A minibinder against cytochrome c from Arsukibacterium ikkense

A methionine, its flexible nonpolar side chain set between a lysine and an arginine, marks the binding site on cytochrome c from Arsukibacterium ikkense.

Target sequence: MVYSGESTREDIQLGSYVIKPMALKGIMQLLATDMSKMTDAISREEWEKVIGIADRVADHEQPPLAEKMRILTFLGAEANKFKTYDKKVHDAAVEVKQAAQQGDGYRVIESFSTVQKNCLACHQEFRDRFQAHFYKQ

Starting binder, 81 residues: QSFREAIEEELREMNKEELKEAFRALLEEFKEEKSKRSSKSSSYAFAAYYMAAQALLEYAEKNGKFDEELRELIIAFLKLQ

The two are predicted to dock like this:
């Protein structure tokens, strides 16, 4: 028997198929930790650390492909908008890395704010629907 | 149009096992949505699931990733209509 995970649906087994727990929450928690570490690294002018954190943010772990399919299908017409926020976060994190490689602290701050803005925009648009549908409070 | 493209982009990264897992996930989401919605809400809300299933089927056939287990999953999906 395959475990359904630790969510509120942990005791559900649907016929011969078992719904896998959503990885997205854990991925977002790891990103939140890196965003916090980024702030500290910038304030200390630790540009090699900023580069490493920016790499992790730009190429952050993606949910399993089946979970990604569940998310996009649930979003329907807005699926491309969701993917566009992820691409904007990626591109902005690459800019943070490039600025840090040049030691350009003000440009690091500017591009990091773009990372933050796109994360916030995605959360403002989708978080409540995700919690209601996938995590049921 | 843009929904179909978003789905197809993900399909291009999937092997046979990932396609079957994705389809199982779609089937279970569809069952859950169907159990929650009125008949009026059902016909509107299900379009994305039908489009995703169709895109997955077309991709699997075109790329030689179609097998008996996937056929059985598709048949189960069609019976929920």
């Amino acid at each position: 028997m395959v475990y359904s995970g630790e969510s509120t649906r942990e005791d559900i087994q649907l016929g011969s198929y078992v719904i896998k727990p959503m990885a997205l929450k854990g991925i977002m928690q790891l990103l939140a930790t890196d965003m916090s570490k980024m702030t500290d690294a910038i304030s200390r002018e630790e540009w090699e650390k900023v580069i490493g954190i920016a790499d992790r943010v730009a190429d952050h772990e993606q949910p399993p492909l089946a979970e990604k399919m569940r998310i996009l299908t649930f979003l329907g017409a807005e699926a491309n908008k969701f993917k566009t926020y992820d691409k904007k976060v990626h591109d902005a994190a690459v800019e943070v890395k490039q600025a840090a490689q040049q030691g350009d602290g003000y440009r690091v701050i500017e591009s990091f704010s773009t990372v933050q803005k796109n994360c916030l925009a995605c959360h403002q648009e989708f978080r409540d629907r995700f919690q209601a549908h996938f995590y049921k409070q | 149009q843009s929904f179909r493209e978003a789905i197809e982009e993900e399909l291009r990264e999937m092997n046979k096992e990932e396609l079957k897992e994705a389809f199982r996930a779609l089937l279970e989401e569809f069952k859950e949505e169907k159990s929650k919605r009125s008949s009026k809400s059902s016909s509107y809300a299900f379009a994305a699931y039908y489009m995703a299933a169709q895109a997955l089927l077309e991709y699997a056939e075109k790329n030689g990733k179609f097998d008996e287990e996937l056929r059985e999953l598709i048949i189960a999906f069609l019976k929920l209509q």

This methionine, target Met69, lies against the binder's first two helices. Nearby, target Thr73 meets binder Phe3, Leu26 and Tyr49, while target Lys20, Lys68, Arg70 and Lys83 pair with binder glutamates. All structures and changes in binding are computed, and none is confirmed by measurement. Each round starts from the incumbent, the best design so far.

1. Ile7 to Gly with Ala25 to Thr in the binder is expected to lower affinity sharply, and the starting design remains the incumbent. Ile7 in helix 1 rests on target Met69, and Ala25 in helix 2 on target Arg70. The variant cannot be placed reliably, so its contacts are unknown. Glycine plausibly removes packing and loosens the helix, though the threonine may share the blame.

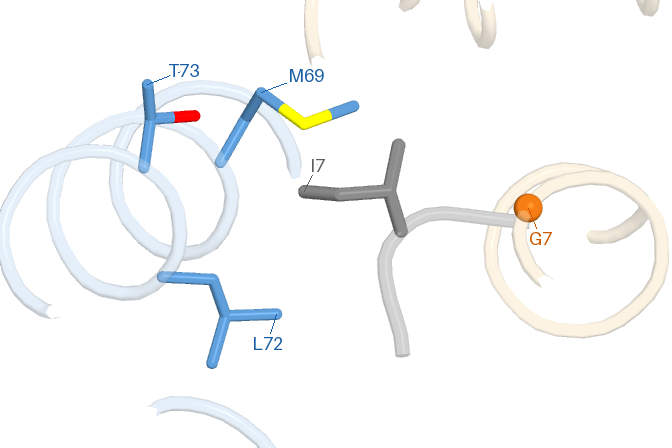
Ile7 to Gly, laid onto the earlier pose near target Met69, Leu72 and Thr73, with the old side chain gray, the new residue orange and target residues blue. In every panel, a dashed line is a polar contact in that particular model; only those that persist from model to model count as bonds in the text.

2. Following Ala45 to Arg and Ala48 to Asn, the complex shows improved predicted binding, and both substitutions are kept. In helix 3, Ala48 only grazes target Thr73 and Gly76, whereas asparagine lies against both and hydrogen-bonds to the Thr73 backbone. Binder Ala52 also reaches that threonine. Position 45 has no lasting contact either way, so Asn48 is the likelier contributor, although it is not tested alone.

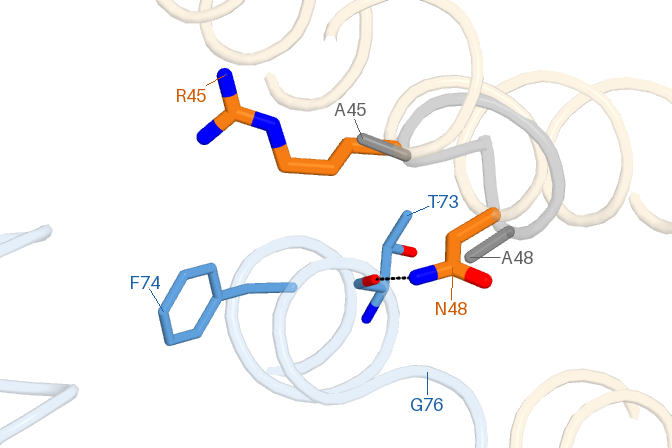
Ala48 to Asn and Ala45 to Arg, with target Thr73, Phe74 and Gly76.

3. With Met14 to Ser, Glu29 to Asp and Glu68 to Asp, the complex is predicted to be more stable, and this variant becomes the incumbent. Loop residue 14 gives up most of its contact with target Leu65 and Met69. Asp29 keeps the salt bridge to target Arg70, but binder residues 29 and 33 both release target His133. Position 68 stays off the interface. Meanwhile, binder Phe3 and Ile7 gain target Leu72, and binder Glu10 gains target Met69, so closer seating of helix 1 may outweigh the losses.

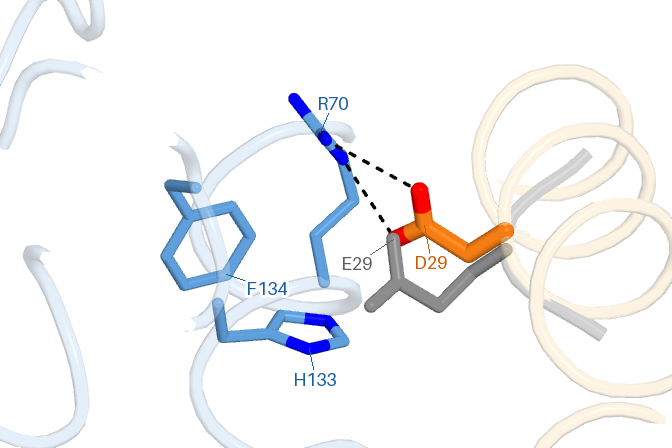
Glu29 to Asp, with target Arg70, His133 and Phe134.

4. Phe3 to Leu, Glu32 to Ala and Asp68 to Glu have no clear predicted effect, and the incumbent stands. Phe3 in helix 1 spans target Leu72, Thr73, Gly76 and Ala79. The smaller leucine retains Leu72 and Gly76, which appears to suffice. Binder positions 32 and 68 make no persistent contact before or after.

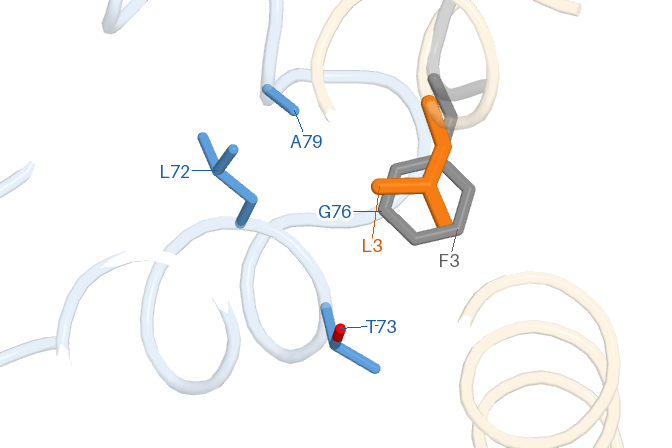
Phe3 to Leu, with the old binder laid onto the new pose beside target Leu72, Thr73, Gly76 and Ala79.

5. Glu28 to Val in the binder is expected to raise affinity, and it is carried forward. The glutamate in helix 2 merely brushes target Tyr17, while valine nestles among target Leu14, Tyr17 and Ile19. Binder Glu21 and Arg24 also gain contacts with this patch. As the only substitution, valine earns the credit, probably because a compact nonpolar group covers these side chains without the cost of burying a charge.

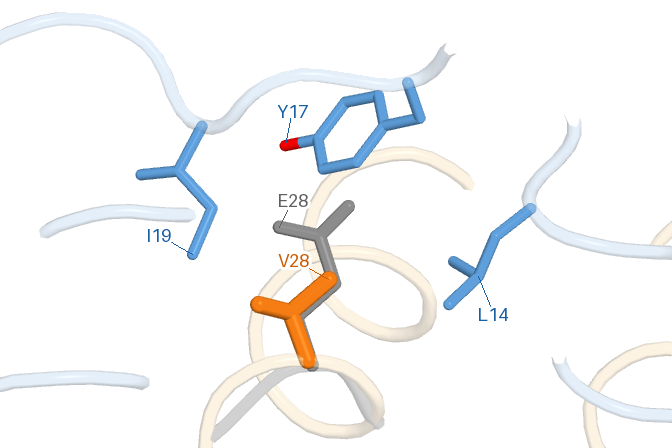
Glu28 to Val, with the old binder laid onto the new pose beside target Leu14, Tyr17 and Ile19.

6. Following Ala22 to Leu, Lys31 to Phe and Ile75 to Asp, modelled binding is greatly impaired, and the variant is dropped. Leu22 meets the same target residues as alanine (Leu65, Ala66 and Met69), but with more bulk. Phe31 trades a salt bridge with target Asp11 for packing against Thr8, Arg9, Ile12 and Leu14. In helix 4, Asp75 loses isoleucine's contact with target Arg9. Crowding, the broken ion pair or the lost packing could each be responsible.

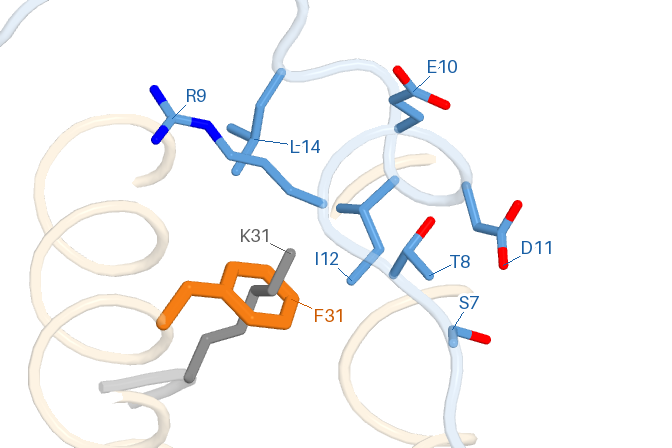
Lys31 to Phe, with target Thr8, Arg9, Glu10, Asp11, Ile12 and Leu14.

7. If the binder acquires Glu10 to Asp, the complex is predicted to be about as stable as before, so the incumbent stays. From helix 1, glutamate forms salt bridges to target Lys68 and Lys83 and touches Met69. The shorter aspartate leaves Met69 and bridges only to Lys83, though it still touches Lys68. A new pairing of binder Glu9 with target Lys87 may compensate.

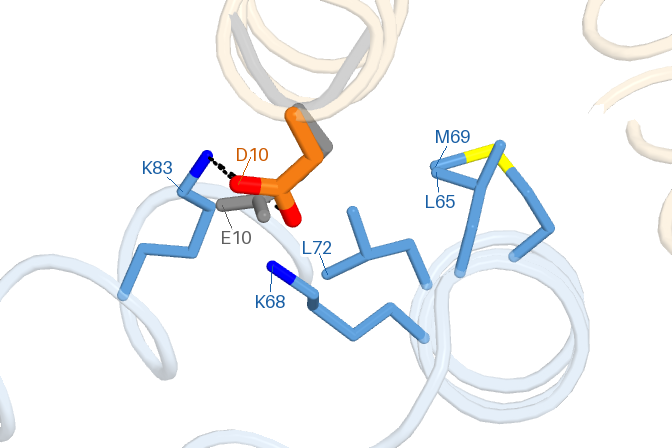
Binder Glu10 to Asp, with target Leu65, Lys68, Met69, Leu72 and Lys83.

8. Binder Glu10 to Asp with Ala76 to Met is computed to be roughly neutral, and neither is kept. Aspartate again holds the bridge to target Lys83. Residue 76 in helix 4 exchanges target Arg9 and Glu10 for Leu14, and binder Lys31 loses its bridge to target Asp11. That ion pair therefore seems an insufficient explanation for round 6.

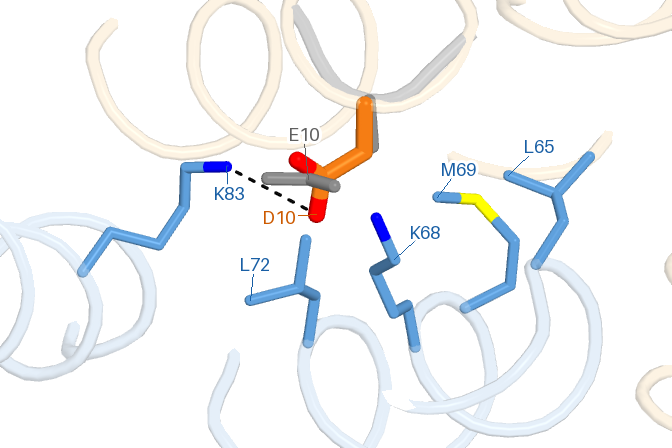
Binder Glu10 to Asp, near target Lys68, Met69 and Lys83.

9. Glu9 to Trp, Glu18 to Phe and Leu19 to Trp are expected to lower affinity severely and are discarded. Trp9 leans on target Lys83 but cannot replace glutamate's salt bridge. In helix 2, Phe18 only skims target Leu65, where glutamate sits closely, and residue 19 remains marginal. The binder shifts, and its Ala6 loses a backbone hydrogen bond to target Lys83. The large rings apparently unseat helix 1 while gaining little.

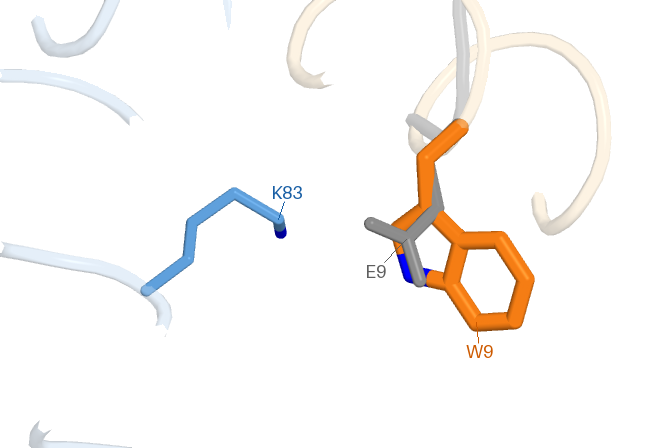
Glu9 to Trp, with target Lys83.

10. Following binder Glu10 to Phe, Arg24 to Tyr and Tyr49 to Leu, predicted binding is much weaker, and the incumbent holds. Phe10 lies against target Lys68, Leu72 and Lys83 but offers the lysines no countercharge. Tyr24 keeps target Tyr17 and loses Leu14, while residue 49 still meets target Thr73. Losing the acid is a plausible cause, though it is not isolated.

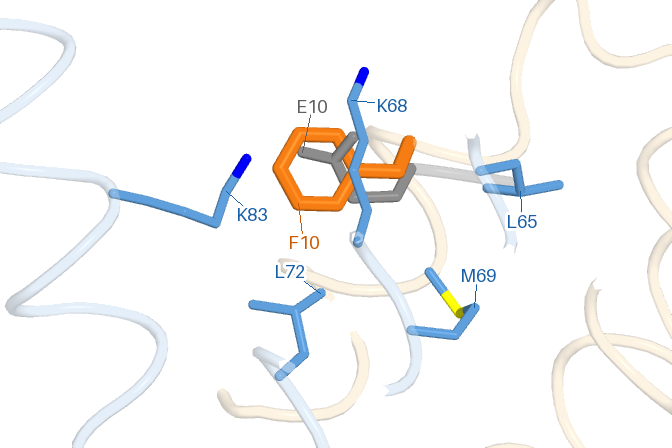
Binder Glu10 to Phe, with target Leu65, Lys68, Met69, Leu72 and Lys83.

11. Given binder Glu10 to Asp and Tyr49 to Ile, the complex is expected to remain about as stable, and neither is adopted. Aspartate preserves the bridge to target Lys83, and isoleucine in helix 3 takes over tyrosine's contact with target Thr73. An aromatic ring thus appears dispensable at position 49.

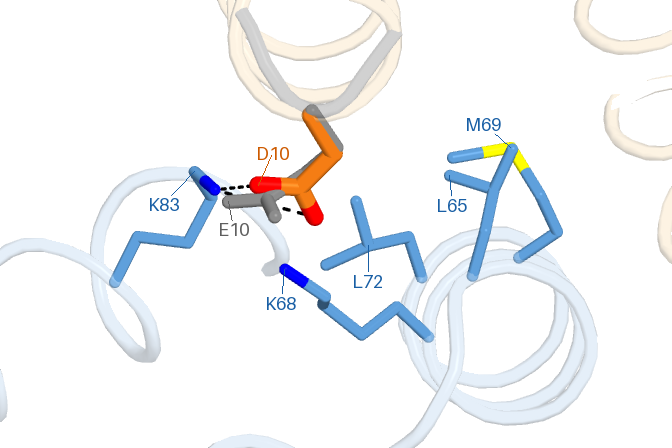
Binder Glu10 to Asp, beside target Lys68, Leu72 and Lys83.

12. Glu18 to Leu with Glu32 to Gln makes little predicted difference, and the incumbent is retained. Leu18 largely withdraws from target Leu65, and uncharged Gln32 loses the incumbent's salt bridge to target Lys136. Both helix 2 contacts seem to contribute little.

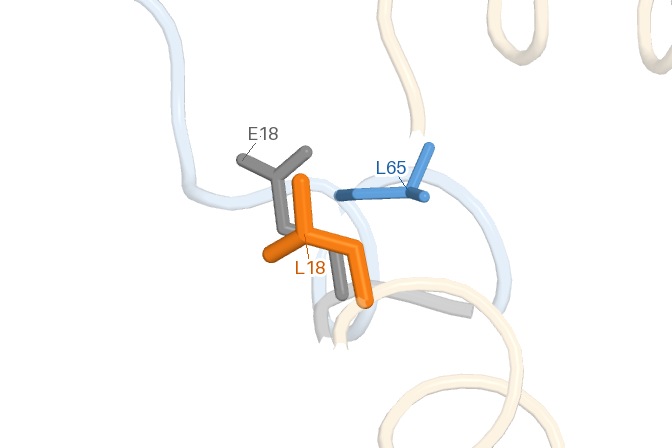
Glu18 to Leu, with target Leu65.

13. Leu19 to Phe with Leu73 to Thr in the binder is expected to lower affinity and is set aside. Residue 19 hardly reaches target Leu65 in either form, while the new threonine in helix 4 makes fuller contact with target Gln13. These local contacts do not explain the decline. Binder Leu27, Glu32 and Ile75 lose target Glu10, Lys136 and Arg9, respectively, perhaps because the binder's own packing changes.

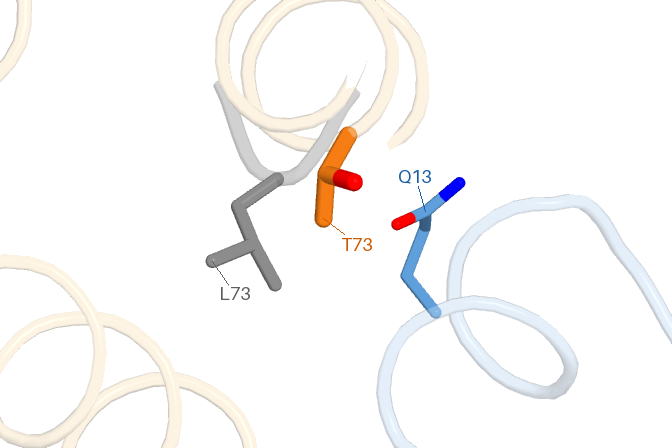
Binder Leu73 to Thr, with target Gln13.

14. Following Ser41 to Ala, computed binding is essentially unchanged, and serine stays. Neither side chain engages the target steadily from this part of helix 3. The bridge from binder Glu32 to target Lys136 disappears without evident cost, as in round 12.

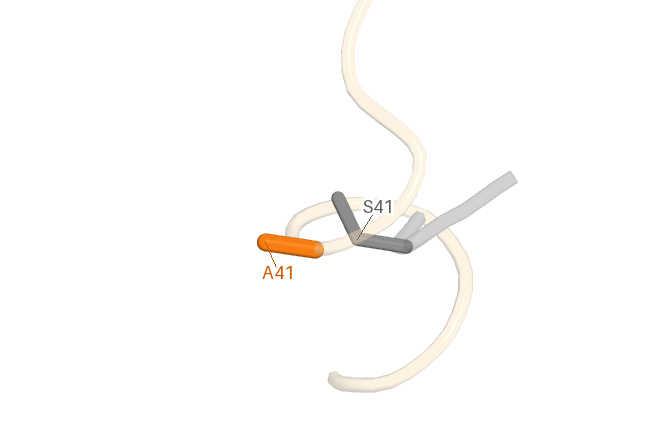
Ser41 to Ala, with no target residue near enough to draw.

15. Should the binder acquire Glu10 to Asp and Lys36 to Met, predicted stability of the complex is about the same, and the incumbent continues. Aspartate once more keeps the bridge to target Lys83 and gives up the one to Lys68. Met36 loses only a glancing contact with target His133, presumably of little value.

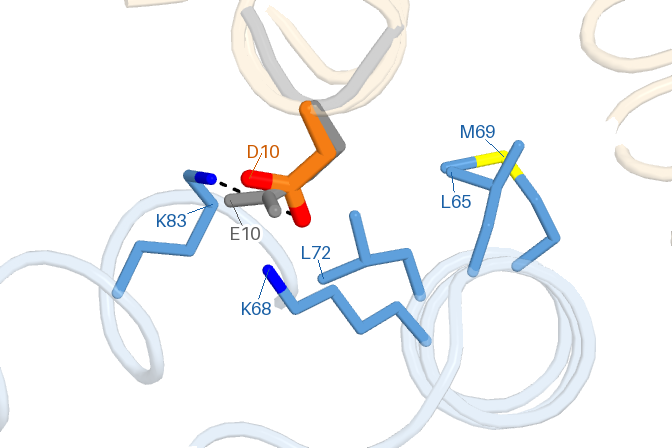
Binder Glu10 to Asp, among target Leu65, Lys68, Met69, Leu72 and Lys83.

16. Asp29 to Lys, Asn48 to Gln and Lys79 to Gln are predicted to be unfavorable and are not kept. Lys29 touches target Ile19 but puts a positive charge beside Arg70, in place of a salt bridge. The longer Gln48 rests on target Gly76 and forfeits the hydrogen bond to the Thr73 backbone. Gln79 in helix 4 nearly loses target Arg9. Repulsion and the missing hydrogen bond are both credible causes.

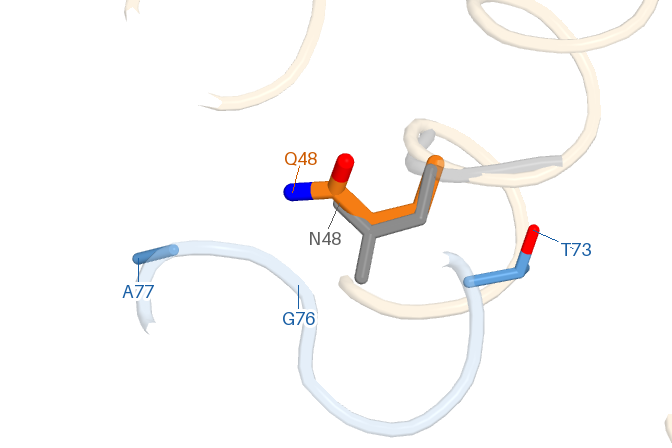
Asn48 to Gln, with target Thr73, Gly76 and Ala77.

The best design is the one from round 5, with a confidently modelled interface and far better predicted binding than the start. It carries Met14 to Ser, Glu28 to Val, Glu29 to Asp, Ala45 to Arg, Ala48 to Asn and Glu68 to Asp.

Final binder: QSFREAIEEELRESNKEELKEAFRALLVDFKEEKSKRSSKSSSYRFANYYMAAQALLEYAEKNGKFDDELRELIIAFLKLQ

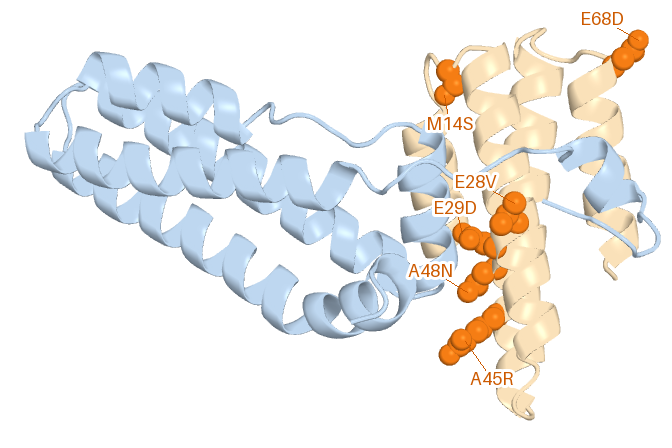
The final complex, with the target pale blue, the binder pale orange and side chains that differ from the start as orange spheres.

The predictions favor a binder that covers two nonpolar patches. Binder Phe3, Ile7, Leu11, Ala22 and Leu26 cover the surface around target Met69 and Leu72. Binder Val28, the only improvement traced to a single substitution, covers target Leu14, Tyr17 and Ile19. Leucine appears acceptable at binder position 3, and isoleucine at 49.

Around these patches, the predictions favor matched polar groups: an acid of either length at binder position 10 for target Lys83, acids at 9 and 29 for target Lys83 and Arg70, and asparagine at 48 for the target Thr73 backbone. They disfavor designs with glycine at 7, aromatic rings replacing the helix 1 acids, a positive charge at 29, or polar replacements for binder Leu73 and Ile75. Each of these cautions is inferred from substitutions made in combination.